Designing a minibinder against a chorismate mutase domain

The target is a chorismate mutase domain-containing protein from Actinomycetes.

Target sequence: MSIVEVRSQIDLIDEQIVKLLAARQKLVKEAARYKSDEHAVRAPDRRATMMARRREWAITEGVSPDVVGRVYEAMIDSFIDLELQEHARITETSPDG

Starting binder sequence: LEELIQKLRDDIAVLEEKVSVLNGIIETLLAKLQSGKVSKETRAKIKKTIDKLFEIVESIWRKIEQYDETIFALKEELRHHHHQ

Predicted structure:
Amino acid sequence: MSIVEVRSQIDLIDEQIVKLLAARQKLVKEAARYKSDEHAVRAPDRRATMMARRREWAITEGVSPDVVGRVYEAMIDSFIDLELQEHARITETSPDG
Amino acid sequence: LEELIQKLRDDIAVLEEKVSVLNGIIETLLAKLQSGKVSKETRAKIKKTIDKLFEIVESIWRKIEQYDETIFALKEELRHHHHQ
Repeated sequence: MSIVEVRSQIDLIDEQIVKLLAARQKLVKEAARYKSDEHAVRAPDRRATMMARRREWAITEGVSPDVVGRVYEAMIDSFIDLELQEHARITETSPDG
Repeated sequence: LEELIQKLRDDIAVLEEKVSVLNGIIETLLAKLQSGKVSKETRAKIKKTIDKLFEIVESIWRKIEQYDETIFALKEELRHHHHQ
């Protein structure tokens, strides 16, 4: 297989990854409706569990756990920021006292 | 209602401690798998143990989530009582 063919196959995979990120974003925005002070306190512990499970999946699939870990750190950080922004928008538009 | 909310928070704290301990064990076992210096039989045993530990951890997180939902509902009930 040529380097051109390898790069083309990587492009196809990356397109699917972006589609999956779009699906993830929809769920993160849905989750923002349920954000509470109790959930905010527990987010670091839940994240630790999530990260350990992704590393286990990487080992099972034969992917570098370091690569998967770095990708998910950036992904989770970005989506936490998005979730917080969405929660703030929802709370700002809700009648409250 | 406030006494029930506090009891649920206390129960959550116990569950969170269990999760912390289990996560530590999982991390130790993952490090062993990543080292690559374990026999095929030992590797299979470690993998099964990690899978069991994740099942327990996920069940604990589900229970914590149920308690959080109950606390939210009780806080809403408490707000209504204080307006009367």

All structures and binding effects described here are computed predictions, not measurements.

What happens when the starting binder takes the changes R9G, I12Y, Q34M and F54Q? Predicted affinity is lower, so the starting binder remains the parent, the best design so far and the basis of the next mutant. In the parent, Arg9 forms a salt bridge with target Glu38, Ile12 rests on target Arg42, Gln34 meets target Ile59 and Pro65, and Phe54 covers target Ala52, Arg53 and Glu56. The mutant has no reliable modelled placement, and the loss cannot be traced to one change.

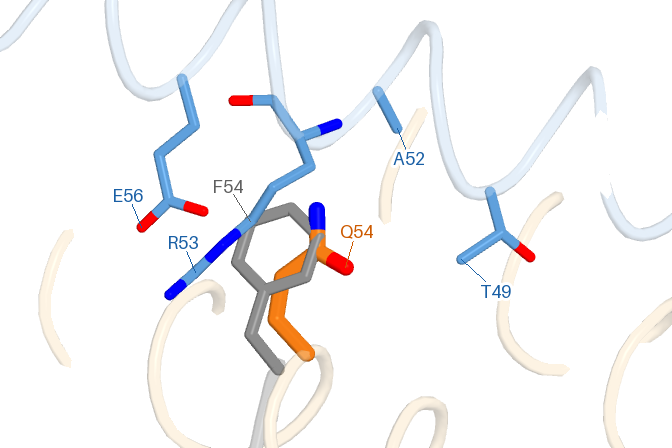
F54Q beside target Thr49, Ala52, Arg53 and Glu56, with the old side chain gray, the new one orange and target residues blue. The close-ups each come from a single predicted structure, whose polar contacts are dashed; the text follows the consensus of the predictions, so the two can differ.

How does Q34E, in the binder's first helix, fare alone? It gives higher predicted affinity and is carried forward. Glu34 keeps the glutamine's contacts with target Ile59 and Pro65 and adds a salt bridge to target Arg55, so a complementary charge on a similar shape probably explains the gain. Farther away, binder Arg9 switches from target Glu38 to Asp37, binder Glu16 gains contact with target His39, and packing against target Arg42 is reduced.

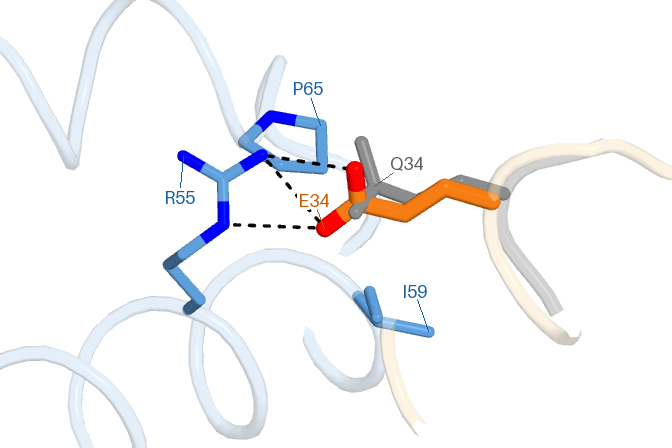
Q34E with target Arg55, Ile59 and Pro65.

What does D68N do in the binder's second helix? The mutant's predicted affinity is lower. Binder Asp68 lies against target Ser36 and hydrogen bonds to its backbone and side chain, whereas Asn68 only grazes target Ser36 and Ala40. Binder Phe72 also loses contact with that serine. In this parent, those losses seem to outweigh any relief from removing a negative charge near target Asp37.

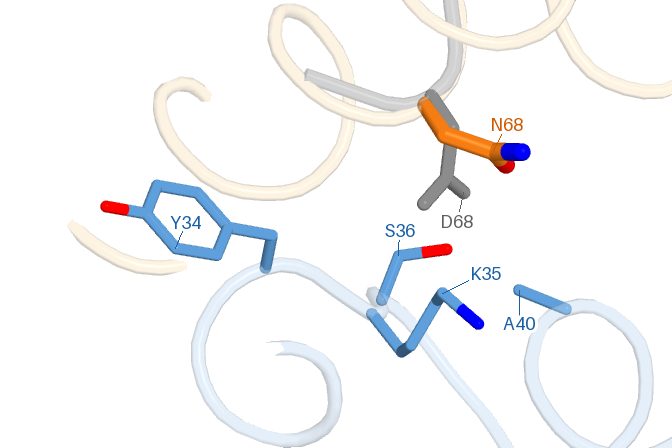
D68N with target Tyr34, Lys35, Ser36 and Ala40.

What follows from shortening an acidic side chain with E65D? Predicted affinity is lower than the parent's. Binder Glu65 has no lasting partner on the target, while Asp65 forms a salt bridge with target Arg46. Meanwhile, binder Arg9, Ile12 and Glu16 revert to their starting contacts. These exchanges do not clearly explain the result, but they show that a new salt bridge is no guarantee of improvement.

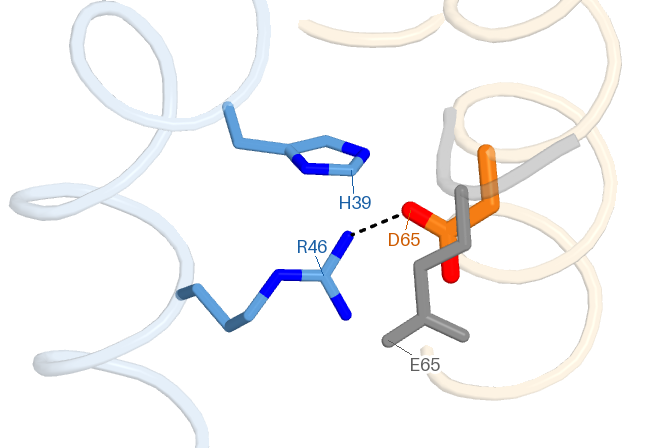
E65D with target His39 and Arg46.

How does the binder respond to N23V and F54I together? Predicted affinity is much lower. The parent's Asn23 hydrogen bonds to target Thr49 and the backbone of target Asp45, while its Phe54 spreads across target Thr49, Ala52, Arg53 and Glu56. No dependable complex emerges for the mutant. Valine's side chain cannot make hydrogen bonds and isoleucine lacks a broad ring, so either change could be responsible.

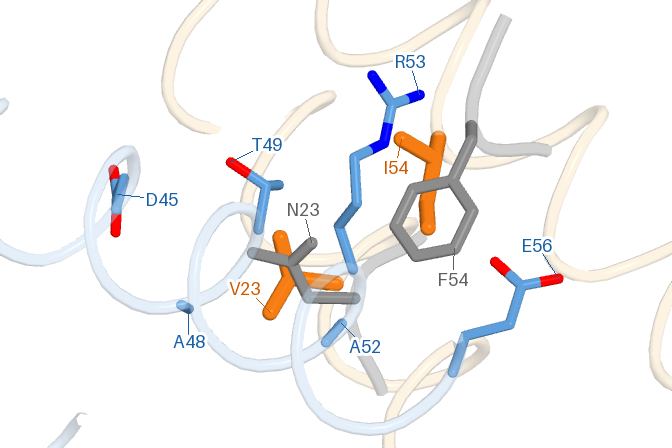
F54I and N23V with target Asp45, Ala48, Thr49, Ala52, Arg53 and Glu56.

What about the hydrophobic exchanges L30F and I50M? The pair has lower predicted affinity. Binder Leu30 sits against target Ala52, Arg55 and Glu56, and Phe30 trades the alanine for target Ile59. Binder Met50 only brushes target Glu56, where Ile50 makes fuller contact. Binder Lys47 gains packing, but Asn23 and Glu34 each lose some. The larger ring may unsettle the fit, although its effect is not isolated.

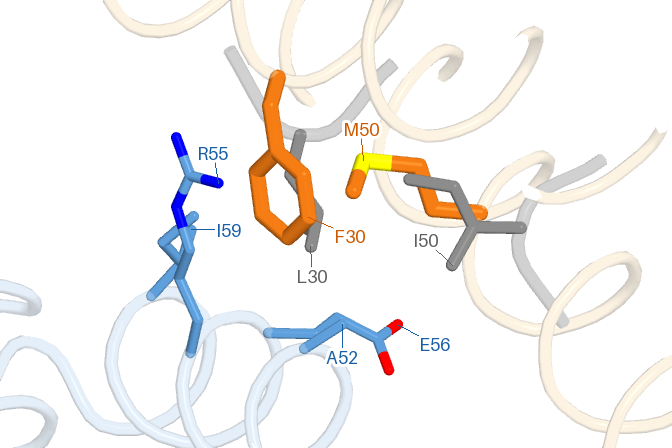
L30F and I50M with target Ala52, Arg55, Glu56 and Ile59.

Where do N23Y, E34R, I50F and E58D leave the design? They leave predicted affinity far lower, and the mutant's position on the target is uncertain. Binder Asn23 loses its hydrogen-bonding amide, and the Glu34 that pairs with target Arg55 becomes a positive residue that could repel it. Both are plausible causes, as is extra bulk where binder Ile50 meets target Glu56. The parent's Glu58 makes only marginal contact.

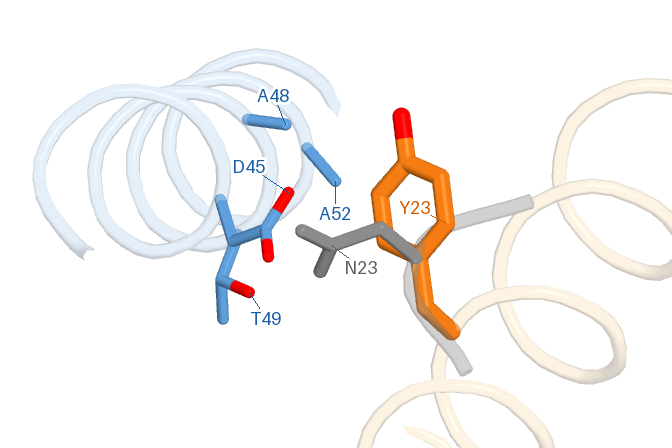
N23Y with target Asp45, Ala48, Thr49 and Ala52.

What is the effect of R43L, D51I, F54Y and K75R? Much lower predicted affinity results, with no trustworthy bound structure. In the parent, Arg43 skims target Ile59, Asp51 lies near the like-charged target Glu56, and Lys75 hydrogen bonds to the backbone of target Ser36. Any benefit from removing the charge conflict fails to carry the set. A hydroxyl on binder Phe54 might fit poorly against the target helix, but the other changes cloud that inference.

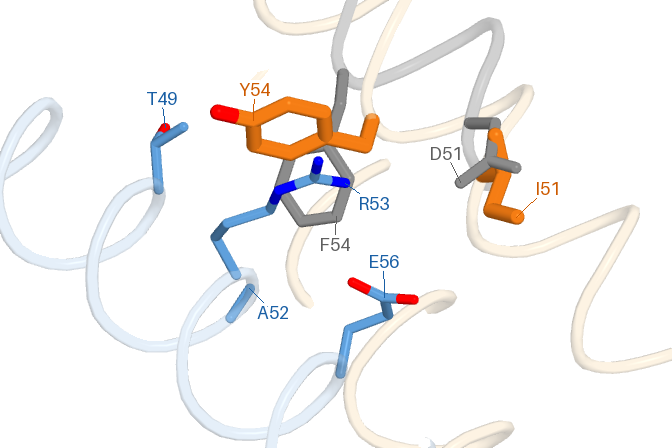
F54Y and D51I with target Thr49, Ala52, Arg53 and Glu56.

How does a mutant with N23E, D51E, F54K and W61G compare? Its predicted affinity is far lower, and it cannot be placed with confidence. Going by the parent, Glu23 would bring a negative charge near target Asp45, and Glu51 would keep one near target Glu56. The binder also gives up two aromatic surfaces, Phe54 and Trp61, the latter resting on target Ala43 and Arg46. Repulsion and lost packing may both contribute.

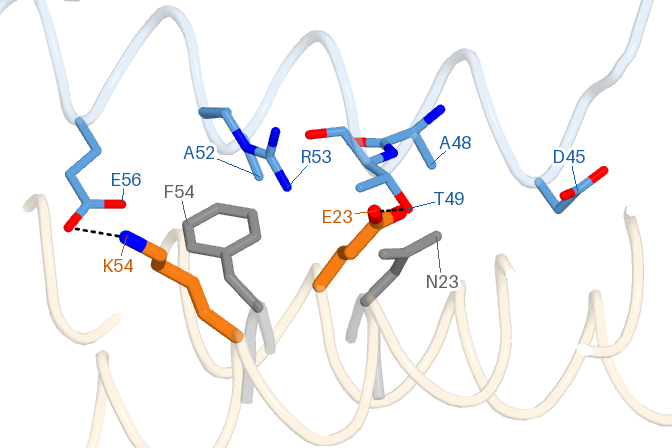
N23E and F54K with target Asp45, Ala48, Thr49, Ala52, Arg53 and Glu56.

What comes of combining L30F, L33M, E65Q and F72H? Predicted affinity ends up much lower, and the binding arrangement is unresolved. The parent's Leu33 and Glu65 make little or no contact, whereas its Leu30 fits against target Ala52, Arg55 and Glu56 and its Phe72 against target Ser36. Both mutants containing Phe30 fall behind, which casts suspicion on that ring without proving it responsible.

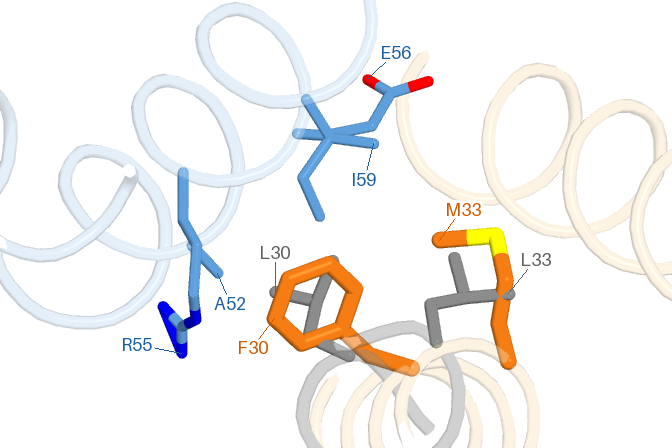
L30F and L33M with target Ala52, Arg55, Glu56 and Ile59.

How do I26T and E34I affect the design? Together they make predicted affinity far lower, leaving no convincing model of the complex. Binder Ile34 cannot reproduce the salt bridge from Glu34 to target Arg55, a likely cost given the result of Q34E. Binder Ile26 hardly reaches target Ala52, but a smaller, more polar threonine could also disturb the binder's own helix packing.

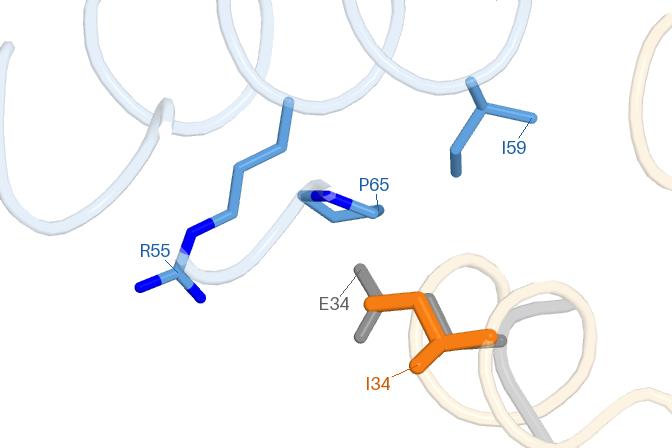
E34I with target Arg55, Ile59 and Pro65.

What happens when F54I is paired with W61G? This mutant has much lower predicted affinity. Binder Ile54 still meets target Ala52, Arg53 and Glu56 but misses Thr49, and binder Gly61 offers nothing in place of the tryptophan's contacts with target Ala43 and Arg46. Binder Asn23 and Leu30 lose some packing too. The thinner interface probably costs more than is gained from a new salt bridge between binder Glu58 and target Arg53.

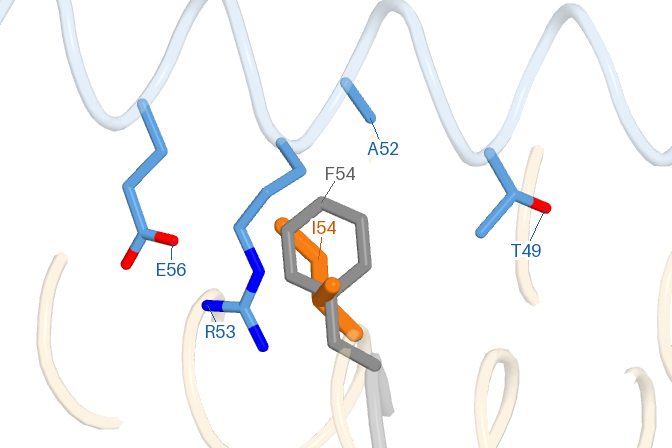
F54I with target Thr49, Ala52, Arg53 and Glu56.

What do F54K, W61G, K63L and F72E do as a set? Predicted affinity is far lower than the parent's, and no bound orientation is well supported. Binder Lys63 has no persistent target contact, but the other changes remove rings that lie on the target helix and on target Ser36. Charged side chains and glycine are probably poor substitutes, and glycine may also weaken the binder's helix.

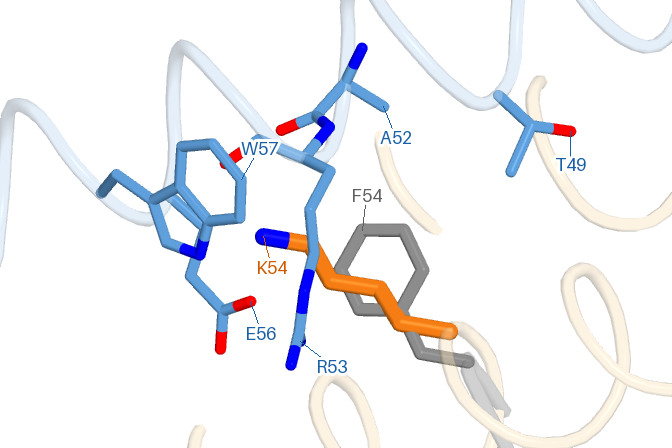
F54K, overlaid on the parent's pose, with target Thr49, Ala52, Arg53, Glu56 and Trp57.

How does the pair W61L and F72V fare? Predicted affinity is higher, and this mutant becomes the parent. Binder Leu61 keeps contact with target Arg46 and exchanges target Ala43 for Thr49. Binder Val72 touches target Lys35 as well as Ser36, and binder Glu69 now rests on target Tyr34. Neither position needs an aromatic ring. Smaller hydrophobic side chains may let the second helix settle against the target, though the credit cannot be divided between them.

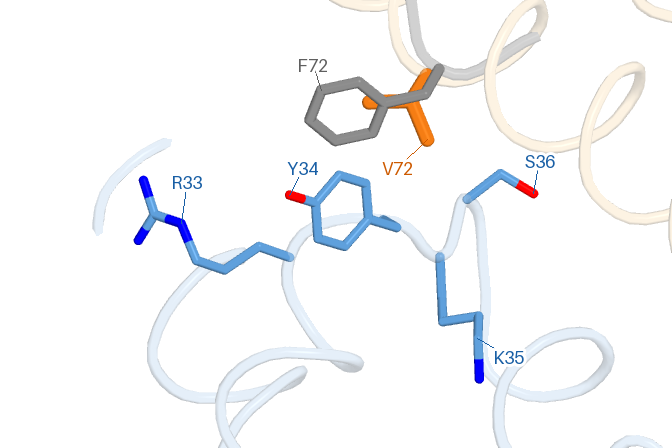
F72V with target Arg33, Tyr34, Lys35 and Ser36.

What results from N23R, L30A, I71L and K75Y? The set has much lower predicted affinity and no reliable docking arrangement. Arginine may be too long for the hydrogen bonds that binder Asn23 makes to target Asp45 and Thr49, and alanine too short to replace the packing of binder Leu30. The parent's Ile71 and Lys75 both contact target Ser36, so that loop could be affected as well.

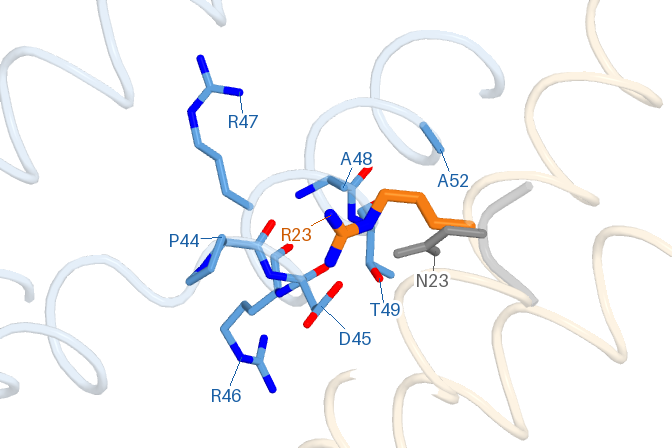
N23R, overlaid on the parent's pose, with target residues including Asp45, Arg46, Ala48 and Thr49.

How does the binder respond to R9Y, I50M, E65D and D68N? Its predicted affinity is higher, and all four changes are kept. Binder Tyr9 replaces the arginine's salt bridge to target Asp37 with packing against target Ser36 and Asp37 and a hydrogen bond to the serine. Binder Asn68 retains a hydrogen bond to that serine, giving up the other contacts with it but removing a negative charge near target Asp37. Binder Met50 meets target Glu56 more fully than Ile50 does here, and binder Asp65 preserves a salt bridge to target Arg46 that Glu65 already makes in this parent.

D68N and E65D each lower predicted affinity when made alone in an earlier parent. Tyr9 may outweigh their costs, or the surroundings created by Leu61 and Val72 may suit them better.

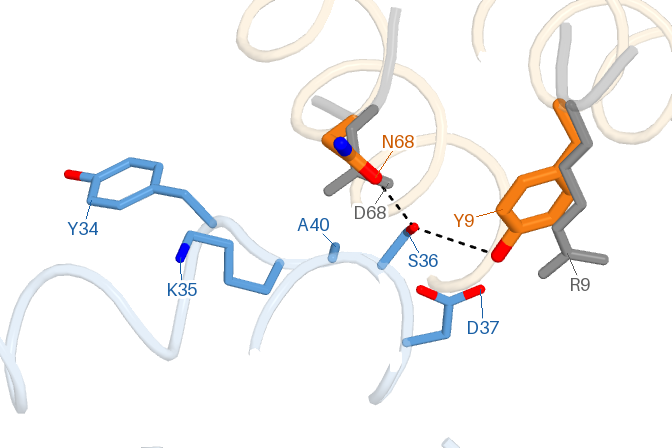
D68N and R9Y with target Tyr34, Lys35, Ser36, Asp37 and Ala40.

What is the effect of V38A and L78I? Predicted affinity is essentially unchanged, and the parent is retained. Binder position 38 lies in a loop and position 78 in the second helix. Neither holds a lasting target contact before or after, which probably explains why these modest changes matter so little.

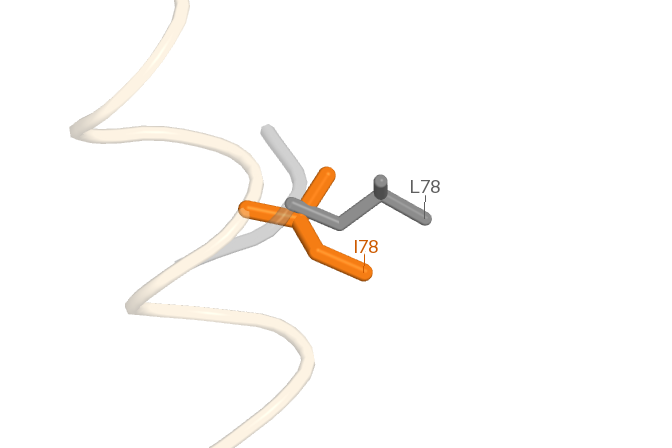
L78I, with no target residue near enough to be drawn.

The best design overall carries R9Y, Q34E, I50M, W61L, E65D, D68N and F72V. Its predicted affinity is far higher than the starting binder's, and its interface is modelled with confidence.

Final binder sequence: LEELIQKLYDDIAVLEEKVSVLNGIIETLLAKLESGKVSKETRAKIKKTMDKLFEIVESILRKIDQYNETIVALKEELRHHHHQ

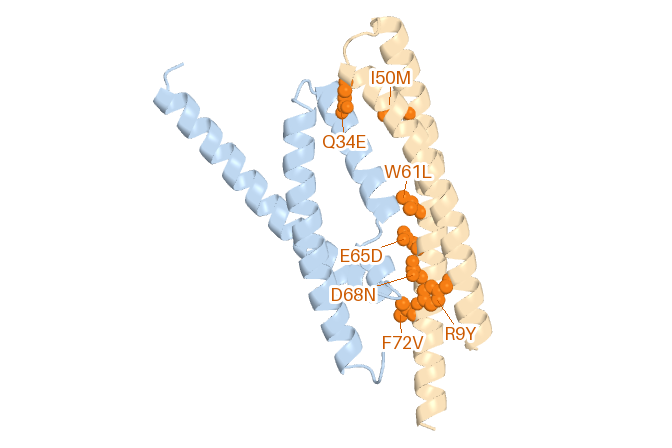
The final complex, with the target pale blue, the binder pale orange and side chains that differ from the start as orange spheres.

Against the target helix that includes Asp45 to Ile59, the predictions favor a compact hydrogen-bonding amide at binder Asn23, a medium aliphatic side chain at Leu30 and a plain aromatic ring at Phe54. Every mutant that alters one of these has lower predicted affinity, although none alters it alone. The clearest single preference is for an acid at binder position 34, which joins binder Glu27 in pairing with target Arg55.

Near target Arg46, the favored binder places Leu61 and an acidic residue at position 65. Around target Tyr34 to Asp37, it combines hydrophobic packing from Ile71 and Val72 with hydrogen bonds to target Ser36 from Tyr9, Asn68 and Lys75. Binder Tyr9, Met50, Asp65 and Asn68 are supported only as a group, and Leu61 and Val72 only as a pair. The predictions lean against glycine at binder position 61, giving up the negative charge at 34, replacing Asn23, Leu30 or Phe54, and assuming that a change behaves the same way in every parent.